Engineer: The target is an HMA domain-containing protein from bacteria: MLDEFRLRADSLEFRGGWYNAAMTLVEVTYELQSPLTEQQLRHLGEFANTYGLRRFRIDESKKQLSFEYDASRLRETQVAHALGQARIAVARKVN

The starting nanobody, numbered sequentially along its chain, is: QVQLQESGGGLVQPGGSLRLSCAASGTGYRLKFAGWYRQAPGKERELVASINTGGVIIYAESVEGRFTISRDNVKNTLYLQMNSLKPEDTAMYYCRDFDTKSWGQGTQVTVSS

Structure prediction before any mutation:
């Protein structure tokens, strides 16, 4: 409960000094080389738990996977590496 | 043996809401990694939402912000709360257990004025 309220207060609209330094949420969208299989959905779930990610969006027609991560704790190269650990082959970053 | 039984489908007007339920049964069975698929006439079955044992959720882009998946471990039941329904959401909705690879029989959702 308090963490949800806190996270909302730490969102993009409160990007002042030390509030932004606590968290920097970045949304990314990746185009995948192939649609996700059920086994990859399982691995994605395991990957997400390891990095504290809770919520993903998929667009099967565009082969796109989207999610948020905390850029104050993860670099983009670590995010890409973690997708590889989930056996998800990324074609390119869309945004 | 795992049996999945969906309920809660029906006819609803655009902008309306429905709550789908998928009750899982079987000796000693607990629903862990499960989800909802849908299939509209003339289309392939597509993933709508899934939730794993640790609570990690995946939504189809087309339902993000309107649908909410949840699981009641005590009742061994998976839910899909569907708000702001659109005619495009008209489909047969199926419960899927990813661990046992079981399907329910489906529940029809029809969104029409």
């Amino acid at each position: 409960m308090l963490d949800e309220f806190r996270l909302r207060a730490d969102s993009l609209e409160f990007r002042g000094g030390w509030y932004n330094a606590a968290m920097t949420l970045v949304e990314v969208t990746y185009e995948l080389q192939s649609p996700l299989t059920e086994q990859q959905l399982r691995h994605l779930g395991e990957f997400a738990n390891t990095y504290g990610l809770r919520r993903f969006r998929i667009d099967e027609s565009k082969k796109q996977l989207s999610f948020e991560y905390d850029a104050s704790r993860l670099r983009e190269t670590q995010v890409a590496h973690a997708l590889g650990q989930a056996r998800i082959a990324v074609a390119r970053k869309v945004n | 043996q795992v049996q999945l039984q969906e309920s809660g489908g029906g006819l609803v007007q655009p902008g309306g809401s429905l709550r789908l339920s998928c009750a899982a049964s079987g000796t000693g069975y607990r629903l862990k990694f499960a989800g909802w698929y849908r299939q509209a006439p003339g289309k392939e079955r597509e993933l709508v939402a899934s939730i794993n044992t640790g609570g990690v959720i995946i939504y189809a882009e087309s339902v993000e912000g309107r649908f909410t998946i949840s699981r009641d471990n005590v009742k061994n039941t998976l839910y899909l709360q569907m708000n702001s329904l659109k005619p495009e959401d008209t489909a047969m909705y199926y419960c899927r257990d990813f661990d046992t690879k079981s399907w329910g029989q489906g529940t029809q959702v029809t969104v029409s004025s």

Analyst: All structures and outcomes here are computed predictions, not measurements.

Engineer: Binder Gly54, in CDR2, only grazes target Asn49 and Arg54. How does binding shift, if at all, with G54Q?

Analyst: It isn't predicted to shift appreciably. Glutamine rests against target Asn49 and hydrogen-bonds through its backbone to target Arg54, without evident benefit. The starting design remains the running best.

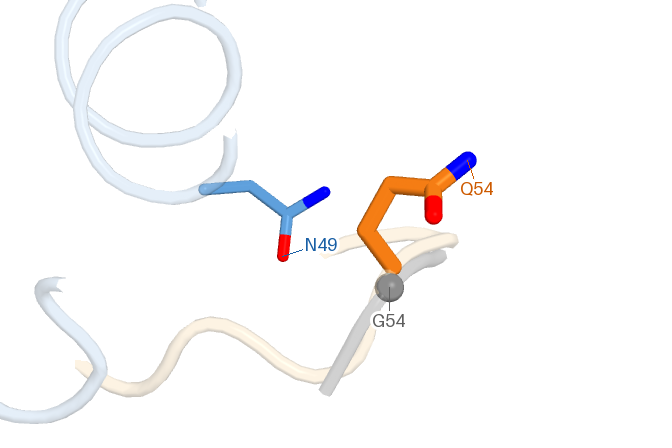
G54Q beside target Asn49, with the old side chain gray, the new one orange and target residues blue. The close-ups each come from a single predicted structure, whose polar contacts are dashed; the text counts only contacts that most of the models share.

Engineer: Binder Phe33, in CDR1, lies against target Leu41 and Arg42, while Arg96, in CDR3, salt-bridges target Glu38. Does F33D/R96Y make a weaker binder?

Analyst: Yes, far weaker in the prediction. Neither new residue holds a steady contact, the pose moves, and binder Tyr37 loses its hydrogen bond to target Glu38. The two mutations' effects can't be separated.

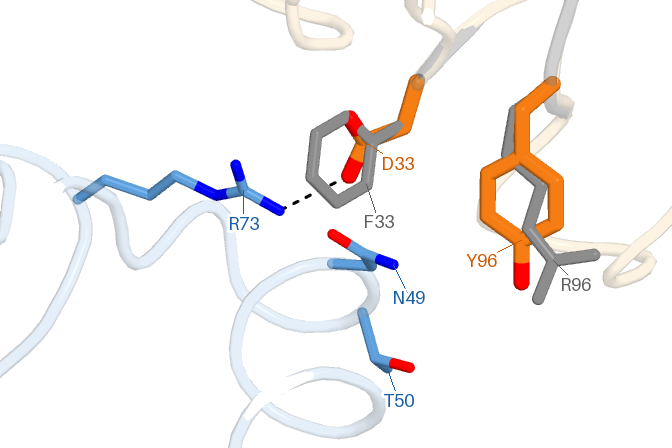
F33D/R96Y, with the old binder overlaid on the new pose, and target Asn49, Thr50 and Arg73.

Engineer: Does F33A alone, removing that ring from target Leu41 and Arg42, favor binding or disfavor it?

Analyst: Neither, the predictions suggest. Alanine still touches target Arg42, and binder Asn52 gains a hydrogen bond to that residue's backbone, though binder Ile57 loses its backbone bonds. The ring seems dispensable.

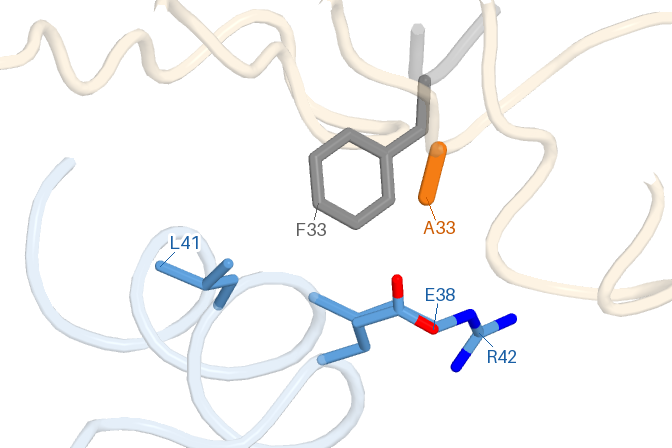
F33A with target Glu38, Leu41 and Arg42.

Engineer: Binder Val56, in CDR2, nestles against target Gly45, Ala48 and Phe56. What is expected of V56D relative to the running best?

Analyst: Binding is likely to be severely impaired. Aspartate hydrogen-bonds to target Asn49 but sits near target Glu46, and the pose changes. Putting a negative charge in a nonpolar contact beside another acid is probably costly.

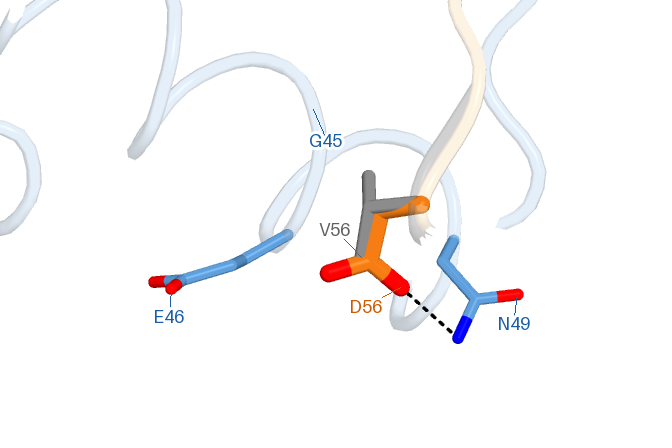
V56D, with the old binder overlaid on the new pose, and target Gly45, Glu46 and Asn49.

Engineer: Binder Asp99, in CDR3, forms a salt bridge with target Arg42. How does binding shift with D99K?

Analyst: Predicted binding shifts sharply downward. Lysine finds no stable partner. The likely cause is the lost salt bridge, since a positive side chain cannot pair that way with arginine.

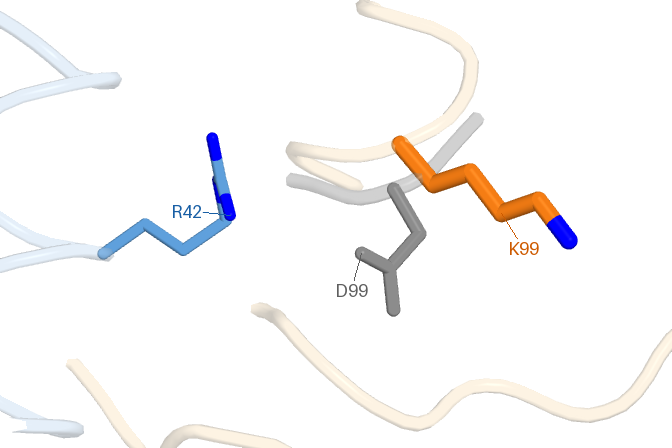
D99K with target Arg42.

Engineer: Binder Ile58, in CDR2, contacts the target's Phe56 and Ile58. Does I58T weaken binding?

Analyst: Yes, it is predicted to be weaker. Threonine keeps those contacts and adds target Leu41, while binder Ile57 loses its backbone bonds. A polar group may suit this hydrophobic patch less well, but the contacts don't settle it: F33A loses the same bonds harmlessly.

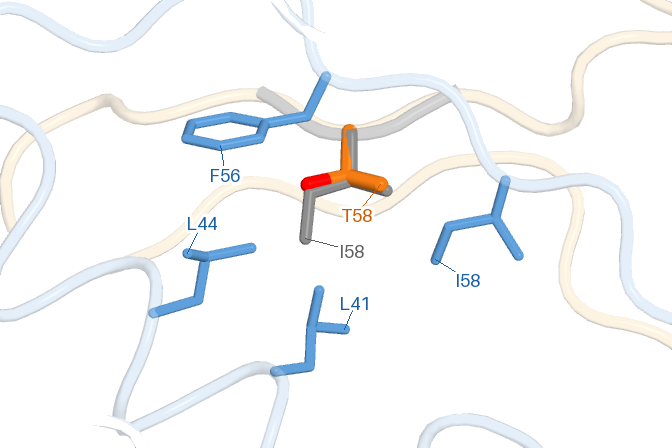
I58T with target Leu41, Leu44, Phe56 and Ile58.

Engineer: Binder Ile57 pairs its backbone with target Arg54 and Phe56, and binder Phe98, in CDR3, leans on target Glu38. Does I57E/F98M favor binding or disfavor it?

Analyst: It favors predicted binding, and this design becomes the running best. Glutamate keeps the backbone pairing and adds a salt bridge to target Arg55. Methionine still meets target Glu38, and its backbone hydrogen-bonds to target Arg42. The new charge pair plausibly helps, but neither mutation is tested alone.

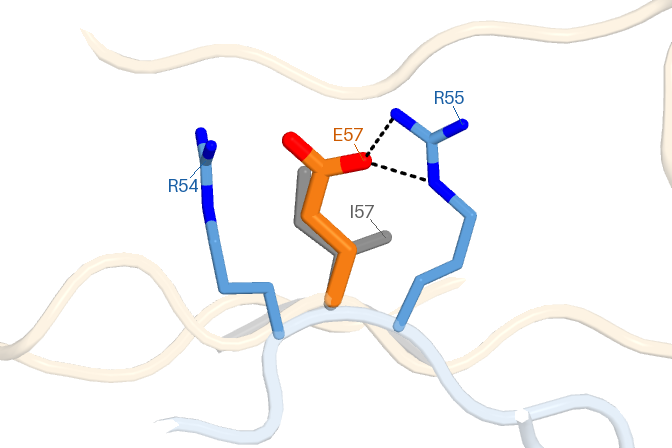
I57E with target Arg54 and Arg55.

Engineer: Binder Phe33 touches target Leu41 and Arg42, and binder Ile58 now meets target Leu41, Phe56 and Ile58. What is expected of F33L/I58S?

Analyst: Binding is likely comparable to the running best, which stays. Leucine retains only target Arg42, and serine only target Phe56. The contacts don't explain why this pair is tolerated when I58T, in the earlier background, is not.

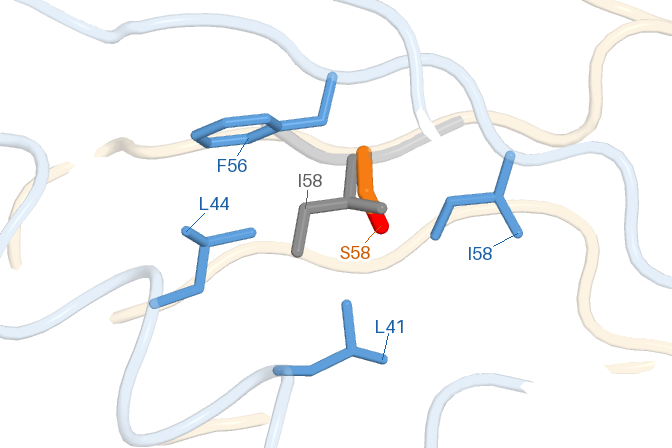
I58S with target Leu41, Leu44, Phe56 and Ile58.

Engineer: I58N/D99T changes that same binder isoleucine and the aspartate paired with target Arg42. How does binding shift?

Analyst: Steeply downward, by prediction. No reliable pose emerges, so the new contacts are unknown. Losing the salt bridge would fit the D99K result, although asparagine at the hydrophobic patch could also contribute.

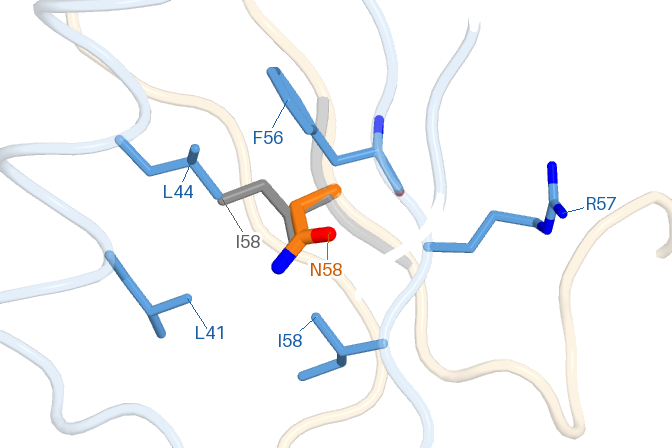
I58N, overlaid on the earlier design's pose, with target Leu41, Leu44, Phe56, Arg57 and Ile58.

Engineer: Binder Arg96 lies along target Glu38 and salt-bridges it. Does R96E make a weaker binder?

Analyst: Yes, modelled binding is much weaker. The new glutamate sits close to target Glu38, probably turning attraction into repulsion. Farther away, binder Glu57 loses its backbone pairing, and binder Tyr59 loses contact with target Arg55.

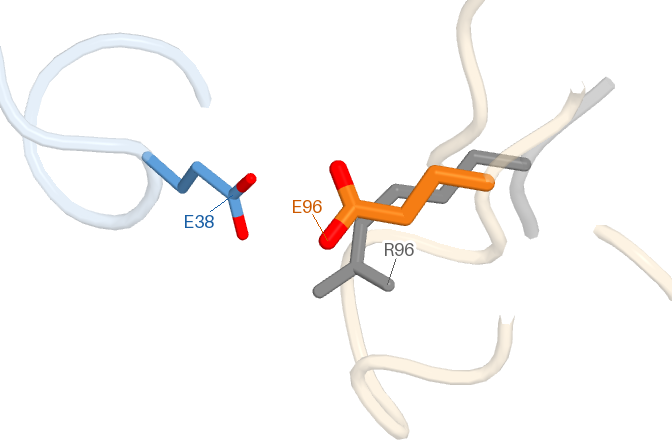
R96E with target Glu38.

Engineer: In the running best, binder Gly54 just brushes target Asn49. Does G54N favor binding or disfavor it?

Analyst: It favors binding in the prediction and is carried forward. Asparagine rests on target Asn49 and hydrogen-bonds to the backbone of target Gly45, while its own backbone bonds to target Arg54. Binder Asn52 and Val56 also pick up contacts. A snugger CDR2 loop may be the reason, though glutamine makes some of the same contacts in the starting design without a gain.

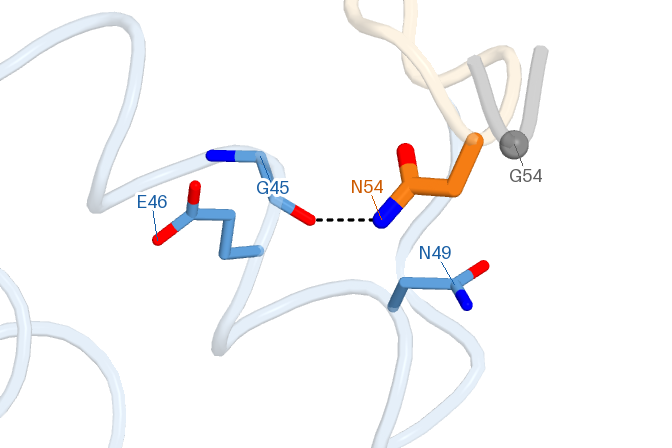
G54N with target Gly45, Glu46 and Asn49.

Engineer: Binder Ile58 sits against target Leu41, Phe56 and Ile58, and binder Arg96 pairs with target Glu38. What is expected of I58F/R96Y?

Analyst: Likely comparable binding, so the running best stands. Phenylalanine reaches target Leu44 and Gly45 as well, and tyrosine contacts and hydrogen-bonds to target Glu38, which loses its bond to binder Tyr37. Extra packing might offset the missing salt bridge, or each mutation might be neutral.

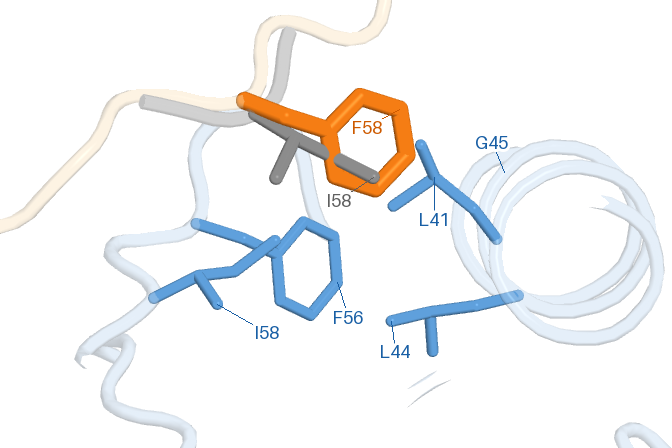
I58F with target Leu41, Leu44, Gly45, Phe56 and Ile58.

Engineer: Binder Asn52, in CDR2, hydrogen-bonds to the backbone of target Arg42 and touches target Gly45. How does binding shift with N52Y?

Analyst: Computed binding hardly moves. Tyrosine bonds to the backbone of target Leu41 instead and covers target Leu41, Arg42 and Gly45, apparently trading one hold on the helix for an equivalent one.

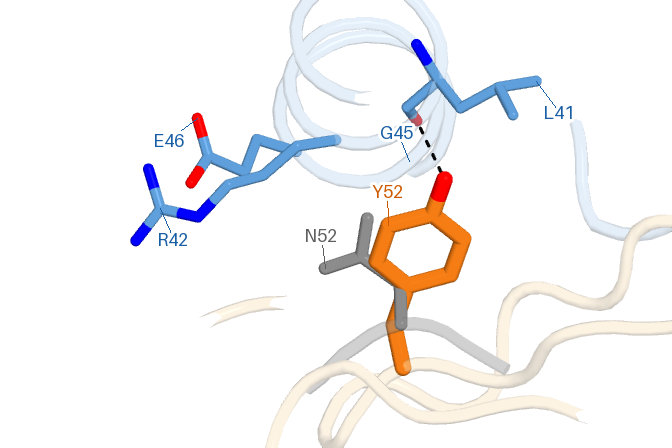
N52Y with target Leu41, Arg42, Gly45 and Glu46.

Engineer: Binder Phe33 contacts target Leu41 and Arg42. Binder Tyr59 rests on target Arg55 and pairs its backbone with target Phe56 and Ile58. Does F33L/Y59Q weaken binding?

Analyst: No, predicted binding is essentially unchanged. Leucine keeps target Arg42, and glutamine gives up target Arg55 but preserves the backbone pairing. That pairing needs no particular side chain, which may explain the tolerance.

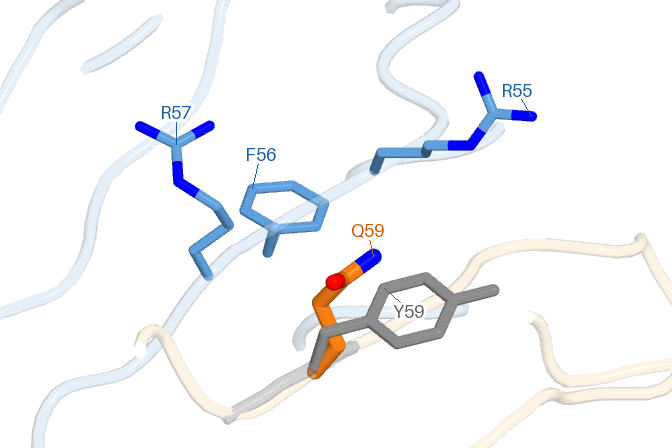
Y59Q with target Arg55, Phe56 and Arg57.

Engineer: Binder Asn54 engages target Gly45, Asn49 and Arg54. Does N54Y favor binding or disfavor it?

Analyst: Neither, as modelled. Tyrosine loses the hydrogen bond to target Gly45, but lies against target Glu46 and Asn49 and keeps the backbone bond to target Arg54. The lost bond seems replaceable, perhaps by broader packing.

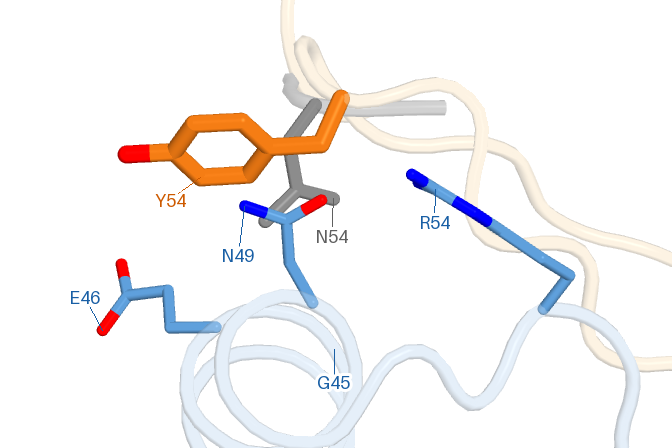
N54Y with target Gly45, Glu46, Asn49 and Arg54.

Engineer: Binder Gly55, in CDR2, makes only glancing contact with target Arg54. What is expected of G55E?

Analyst: Binding is likely comparable to the running best. Glutamate also scarcely reaches target Arg54 and forms no salt bridge, so a nearby opposite charge appears insufficient.

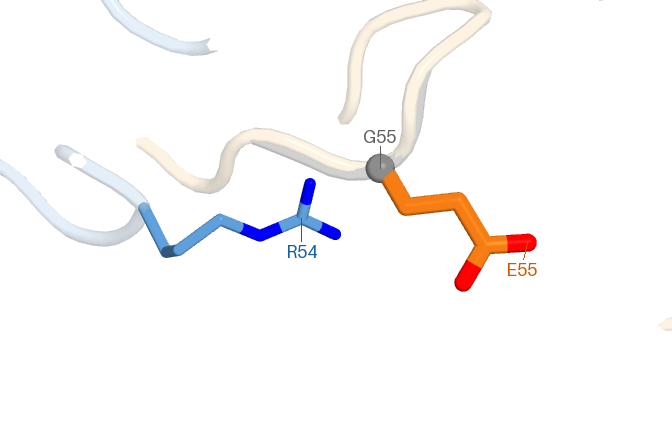
G55E with target Arg54.

Engineer: Which design is best overall?

Analyst: The one carrying G54N/I57E/F98M, which has a confidently modelled interface and is predicted to bind far better than the start: QVQLQESGGGLVQPGGSLRLSCAASGTGYRLKFAGWYRQAPGKERELVASINTNGVEIYAESVEGRFTISRDNVKNTLYLQMNSLKPEDTAMYYCRDMDTKSWGQGTQVTVSS

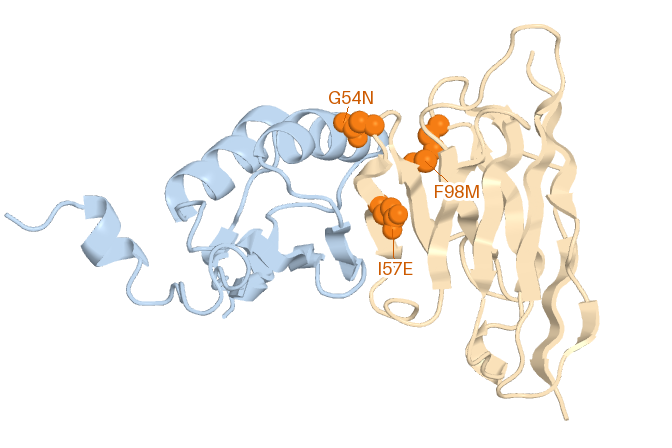
The final complex, with the target pale blue, the binder pale orange and the G54N/I57E/F98M side chains as orange spheres.

Engineer: What does this target want from a binder?

Analyst: The predictions favor backbone pairing between binder positions 57, 59 and 61 and the target strand around Phe56 and Ile58. Acidic side chains complement that strand, with binder Glu57 facing target Arg55 and binder Glu61 facing target Arg57. On the target helix, they favor binder Asp99 opposite target Arg42, and binder Arg96, or possibly another hydrogen-bond donor, opposite target Glu38, which binder Tyr37 and Met98 also contact.

Between helix and strand, they favor nonpolar valine at binder position 56, and asparagine or tyrosine at 54. A hydrophobic residue is the safer choice at binder position 58, though the evidence is mixed, while binder positions 33, 52, 55 and 59 tolerate some variation. The changes to avoid are charge reversals at binder positions 96 and 99, and an acid at binder position 56, beside target Glu46.